Mutating a minibinder against a sensor histidine kinase

The target was a sensor histidine kinase from Aliarcobacter cryaerophilus, or possibly one domain of it.

Target sequence: MCLENQLKQALINILINAKDAIKNNNIENGEIFISVKKNKSSVEILIEDNGGGIADKEILKSIFYIYFTTKKESHGTGIGLYMTKIIIEQNLGGKIKAKNQNNGLKFKIKLPILTI

Starting binder sequence: MSYEKEKEEYFESPNGDPVYVLIRIWRDPNNPDDVVLQIRLRIKKEDAEDLRKDFEELVEELKKII

Predicted structure:
Amino acid sequence: MCLENQLKQALINILINAKDAIKNNNIENGEIFISVKKNKSSVEILIEDNGGGIADKEILKSIFYIYFTTKKESHGTGIGLYMTKIIIEQNLGGKIKAKNQNNGLKFKIKLPILTI
Amino acid sequence: MSYEKEKEEYFESPNGDPVYVLIRIWRDPNNPDDVVLQIRLRIKKEDAEDLRKDFEELVEELKKII
């Protein structure tokens, strides 16, 4: 019933992550760049910020697998990027990756068109 | 780029500062089902406190393409 709502939640989680990075790293002129490219077979979504990225390589490799925020934080689910990976890769049949780029974090999502 | 631009918009943040938003939508004339949407949000640190509803509206627009 809710594949559409799951995609919405995944994208919101990524956007909130970008906004939090901008706030927490005191980026005075924060930017979020979003690109959606759709053809007949797939959708590619890029979400990129200038919020400082993740300097710790172990944390960066683990951002989709670490559950550490819900007990002490005011964030919603507290497992936003973990759930985002589950939604994209298990429920929607896509792929998500993240890397540091341009003094921020860049997420790349690929989805097959039939899951939307 | 030979694609058609469809829309550019600006709006004001809840804190009264202008938020520069460039929204570009275009189609390849030879492949009209191929669509590219690009959005650039400019966010001052103080505006970053509560953007969930703004992001919900933004995602609703993205879903029209996706």
């Amino acid at each position: 019933m809710c594949l559409e709502n799951q995609l919405k939640q995944a994208l919101i989680n990524i956007l909130i992550n970008a906004k939090d990075a901008i706030k927490n790293n005191n980026i005075e002129n924060g930017e979020i760049f979003i690109s959606v490219k759709k053809n007949k077979s797939s959708v590619e979504i890029l979400i990129e910020d200038n919020g400082g990225g993740i300097a710790d390589k172990e944390i960066l490799k683990s951002i989709f697998y670490i559950y550490f925020t819900t007990k002490k934080e005011s964030h919603g689910t507290g497992i936003g990027l973990y759930m985002t990976k589950i939604i994209i890769e298990q429920n929607l049949g896509g792929k998500i990756k993240a890397k540091n780029q341009n003094n921020g974090l860049k997420f790349k999502i690929k989805l097959p068109i039939l899951t939307i | 780029m030979s694609y058609e631009k469809e829309k550019e918009e600006y709006f004001e943040s809840p804190n009264g500062d202008p938020v520069y938003v460039l929204i570009r939508i275009w189609r390849d004339p030879n492949n009209p089902d191929d669509v590219v949407l690009q959005i650039r949000l400019r966010i001052k640190k103080e505006d970053a406190e509560d953007l969930r509803k703004d992001f919900e509206e933004l995602v609703e627009e993205l879903k029209k393409i996706i």

All structures and effects on binding were computed, and none was tested experimentally.

The first candidate, V36I, showed better predicted binding than the starting design. On the binder's third strand, isoleucine lay against target K37 as valine had, and its extra carbon may have covered more of the lysine's nonpolar stem. Binder V59 also reached target I12. This became the best design so far.

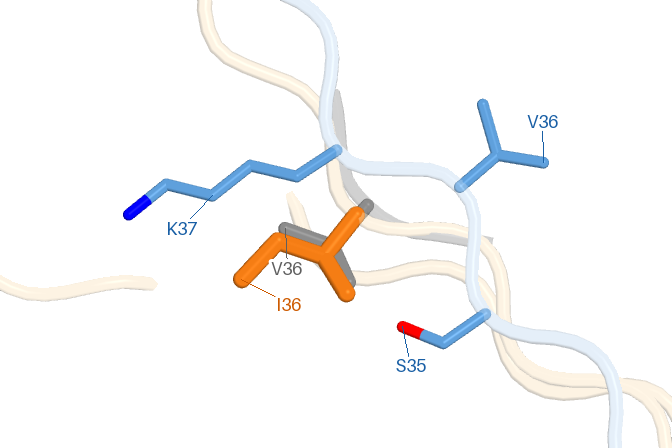
V36I beside target S35, V36 and K37, with the old side chain gray, the new one orange and target residues blue. Only one of the repeated predictions is pictured each time, with dashes for its possible hydrogen bonds; some don't hold up in repeat predictions, and the text doesn't count them.

With E49L+E60R+L62R installed in its helix, the binder was predicted to be far inferior, and the set was dropped. The complex could not be modeled reliably. Binder E60 had formed a salt bridge with target K8, and binder L62 had rested on target I34, so the arginines may have brought repulsion and buried charge.

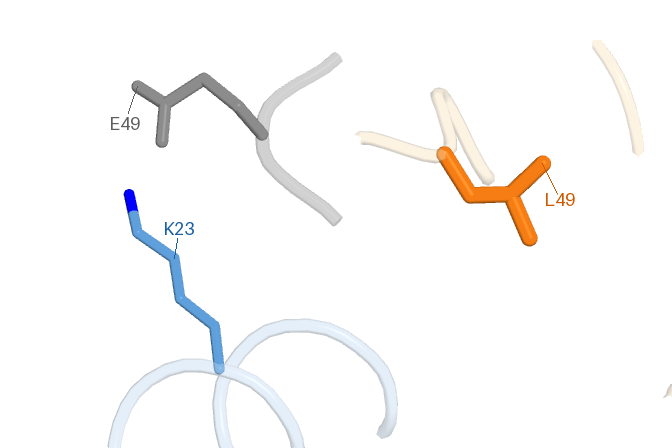
E49L near target K23, with the variant overlaid on the earlier design's pose.

For V35E+Q38W+E49W, the computed verdict was strongly destabilizing for binding. On the binder strand, E35 kept the backbone hydrogen bond to target K38, and W38 touched target S35 as well as F33. In the helix, W49 only grazed target K19, while binder A48 and F55 lost their packing against it. A disturbed helix may explain the result, and none of the mutations was kept.

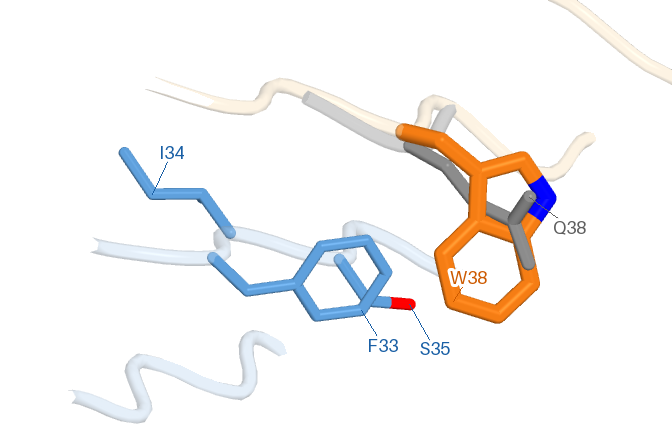
Q38W with target F33, I34 and S35.

With V35L+E49D+F55Y, the binder appeared in the model to bind more tightly. Its strand residue L35 preserved the backbone bond to target K38. In the helix, D49 formed a salt bridge with target K23, which glutamate had scarcely reached, although Y55 gave up phenylalanine's close fit against target L15, I16 and K19. The new charge pairing may have helped, but the effects could not be separated. All three mutations were carried forward.

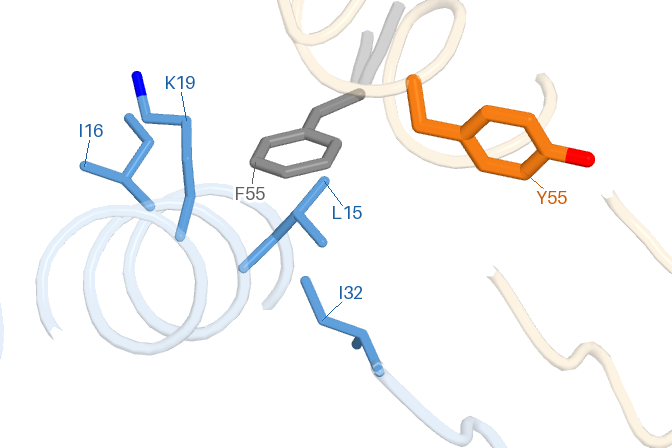
F55Y with target L15, I16, K19 and I32.

The Q38H+L41I candidate brought no predicted gain or loss and was set aside. On the binder strand, H38 added a hydrogen bond to target S35, while I41 reproduced leucine's backbone bond and packing with target I32. An extra hydrogen bond need not pay off, since polar groups give up bonds to water to form it.

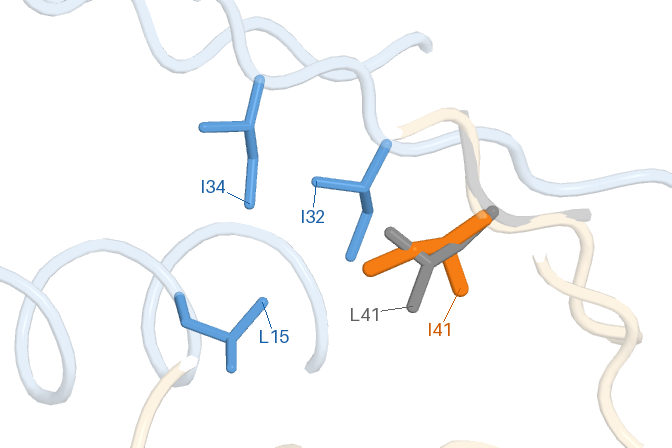
L41I with target L15, I32 and I34.

The K44N+I66M candidate showed essentially unchanged predicted binding and was not adopted. Binder strand position 44 lost its hydrogen bond to target N29, while the terminal methionine took over isoleucine's contact with target V36. Elsewhere, a salt bridge to target E4 appeared as one to target K40 vanished, so the changes may have offset each other.

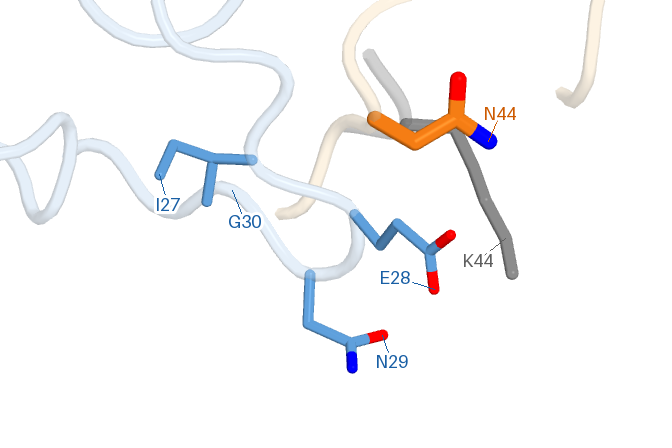
K44N with target I27, E28, N29 and G30.

With L51T+Y55K+L62F in its helix, the binder was expected to be far inferior, and the candidate was discarded. Binder L51 had lain against target L15 and K19, and binder L62 against target V36. No dependable placement emerged for the mutant. Making the contact face more polar while enlarging position 62 may have spoiled the fit.

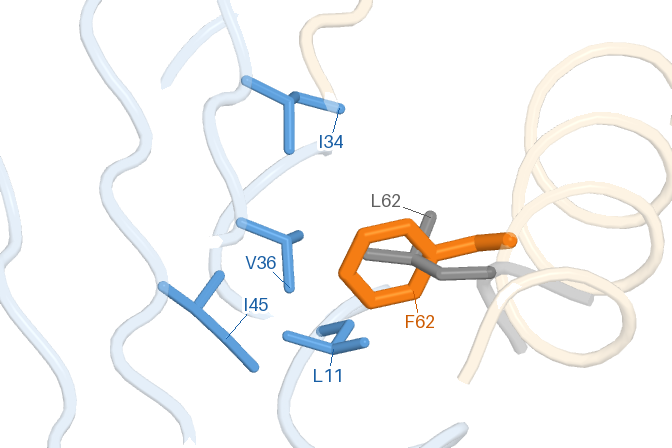
L62F with target L11, I34, V36 and I45.

The single mutation E61D was computed to be strongly destabilizing for binding and was rejected. Glutamate had reached from the binder helix to target L7 and K8, whereas aspartate held no lasting contact. Binder L51, D54 and E57 also lost interactions. Because the charge was conserved, the likely causes were aspartate's shorter reach or its lower tendency to form a helix.

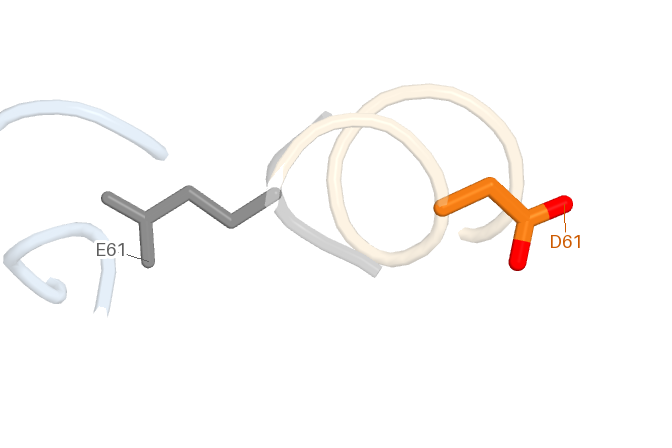
E61D, with the old binder overlaid on the new pose.

With L37D+K44M+E57M, the modeled binder appeared to bind far less tightly, so the best design so far stood. Its strand residue D37 kept the backbone bond to target V36 but lost leucine's packing there, placing a charge by a nonpolar surface. The methionines removed a hydrogen bond from the strand to target N29 and a salt bridge from the helix to target K8. Any of these losses could have mattered.

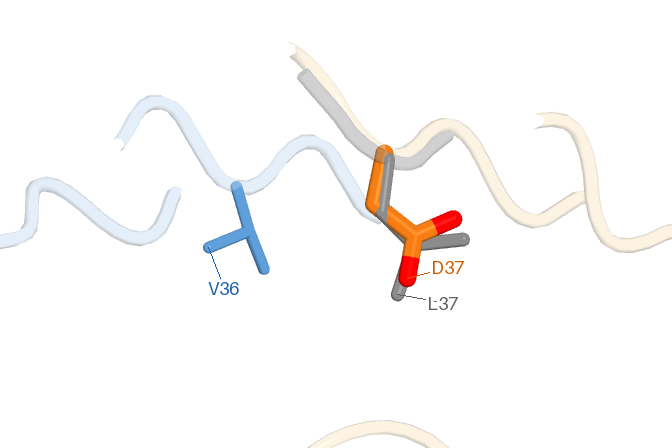
L37D with target V36.

Q38H alone gave neither gain nor loss in predicted binding and was not retained. Like glutamine, histidine extended from the binder strand over target F33 and S35, and it again hydrogen-bonded to the serine. This isolated test suggested that the bond was worth little by itself.

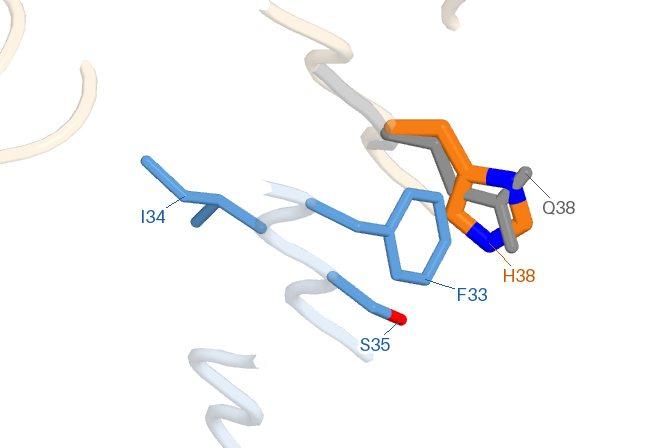
Q38H with target F33, I34 and S35.

The L41I+I43F candidate showed better predicted binding and became the best design so far. Both strand positions kept their backbone bonds. Binder F43 retained contact with target I22 and G30 and extended to I32, which the side chain at binder position 41 no longer touched. The larger ring plausibly filled this nonpolar patch better. L41I had brought no gain alongside Q38H, but I43F was never tested alone, so the credit stayed with the pair.

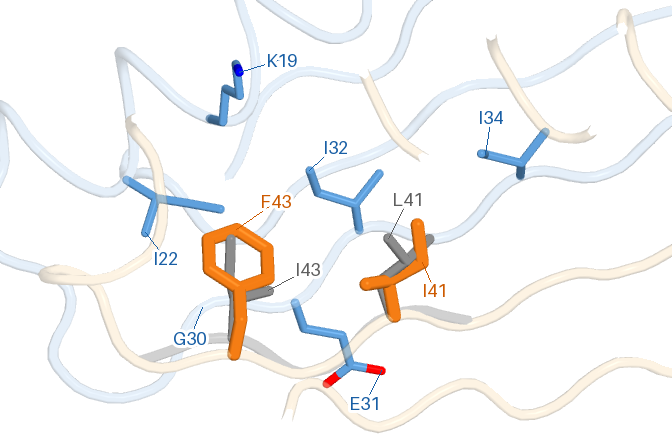
L41I+I43F with target K19, I22, G30, E31, I32 and I34.

With L35G+F43E+A48G installed, the binder was predicted to be much inferior, and the mutations were abandoned. The strand's backbone bonds survived at both mutated positions, but binder E43 put a carboxylate against nonpolar target I22 and I32. In the helix, G48 lost alanine's contact with target K19. Burying a charge is costly, and the flexible glycines may also have loosened the fold.

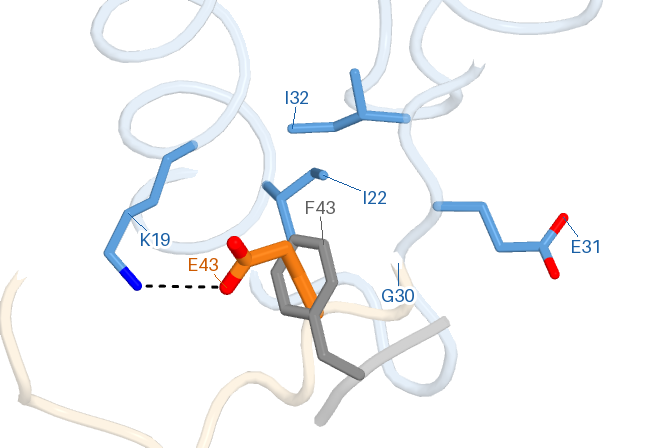
F43E with target K19, I22, G30, E31 and I32.

For D33E+K64Q, the computed verdict was neutral for binding, and neither mutation was kept. In a binder loop, E33 maintained the salt bridge to target K40. Near the end of the helix, Q64 gave up lysine's salt bridge to target E4, suggesting that this pairing was dispensable or compensated for.

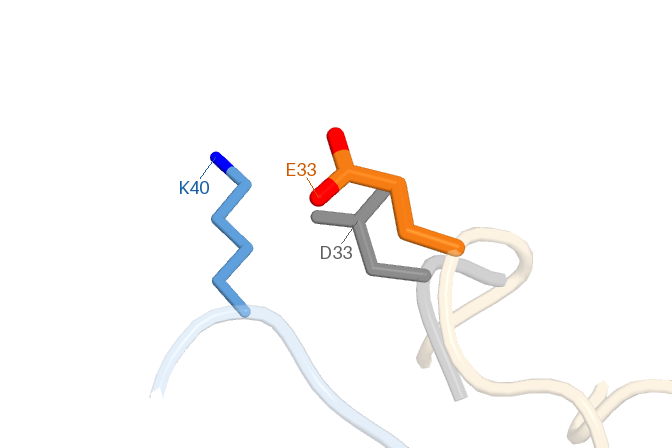
D33E with target K40.

With E61D, now made on the updated design, the binder appeared in the model to bind less tightly, and the mutation was again rejected. Glutamate had touched target E4 and K8, while aspartate made no stable contact. Binder A48 and D54 also lost polar interactions with target K19. Moving a negative charge away from target E4 apparently did not make up for the shorter, less helix-friendly side chain.

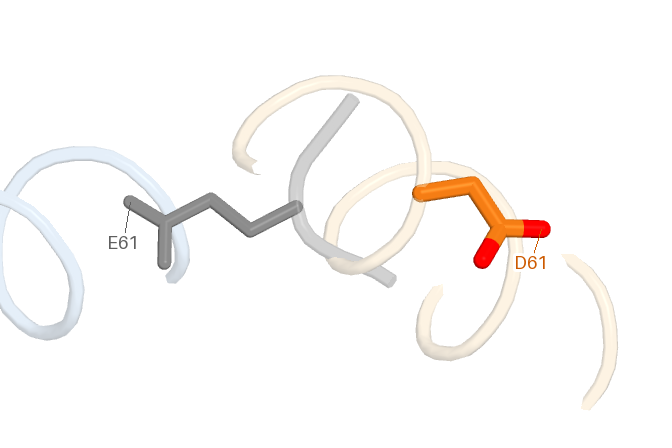
E61D, with the earlier binder superimposed on the new pose.

The Q38H+K45R+K63M candidate was a keeper, predicted to bind the target better. At the start of the binder helix, R45 kept the salt bridge to target E28 and reached target K23, though it lost a hydrogen bond to target N26. At the far end, M63 settled against target E4, L7 and K8, where lysine had made no lasting contact. Binder H38 again bonded to target S35. Since Q38H had been neutral alone, the gain probably involved one or both helix mutations. All three were carried forward.

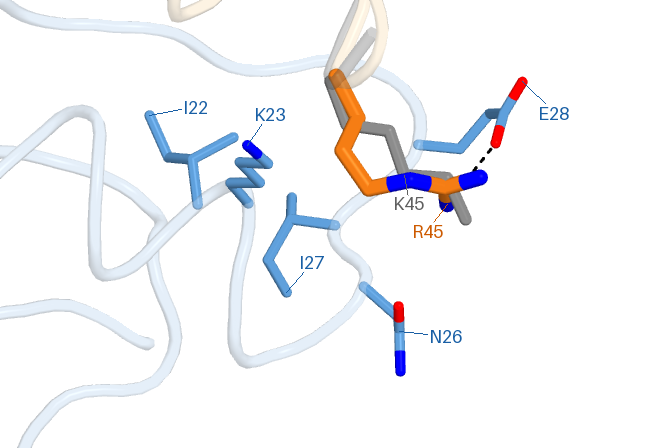
K45R with target I22, K23, N26, I27 and E28.

The R42A+F43Y+L62V candidate showed far poorer predicted binding and was dropped. On the binder strand, A42 lost the salt bridge to target E31, and Y43 brought a hydroxyl to the ring lying against target I22 and I32. In the helix, the smaller V62 still touched target V36 but no longer L11 or I45. Lost charge pairing, added polarity and thinner packing could each have contributed.

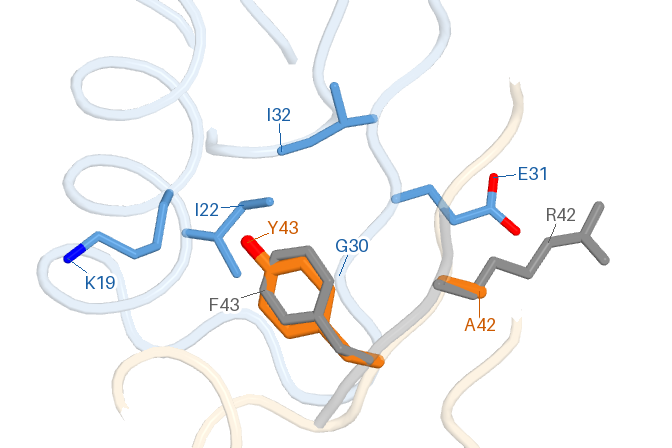
R42A+F43Y with target K19, I22, G30, E31 and I32.

The best design overall carried V35L+V36I+Q38H+L41I+I43F+K45R+E49D+F55Y+K63M. It was predicted to bind far better than the starting design, and its interface was modeled with confidence.

Final binder sequence: MSYEKEKEEYFESPNGDPVYVLIRIWRDPNNPDDLILHIRIRFKREDADDLRKDYEELVEELMKII

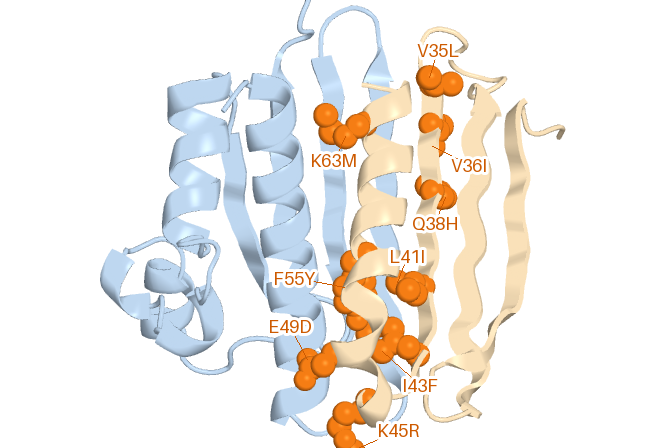
The final complex, with the target pale blue, the binder pale orange and side chains that differ from the start as orange spheres.

Against this target, the predictions favored a binder strand whose positions 35, 37, 39, 41 and 43 paired through the backbone with the target stretch from G30 to K38. That pairing persisted in several poor candidates, so side chains mattered too. The preferred strand had aliphatic residues at 37, 39 and 41, facing target V36, I34 and I32, and phenylalanine at 43 against target I22 and I32. The preferred helix added alanine at 48, an aromatic ring at 55 and nonpolar side chains at 59, 62 and 63.

Around this core, the predictions favored complementary charges: binder R40 and R42 by target E31, binder K44 and R45 by target E28, binder D49 by target K19 and K23, and binder E60 by target K8. The clearest thing to avoid was shortening binder E61 to aspartate, even though E61 made no steady contact in the final model. On the weaker evidence of combined mutations, the predictions also disfavored charges at binder positions 37, 43 and 55, glycines at 35 and 48, and replacing L62 with a charged, bulkier or smaller residue.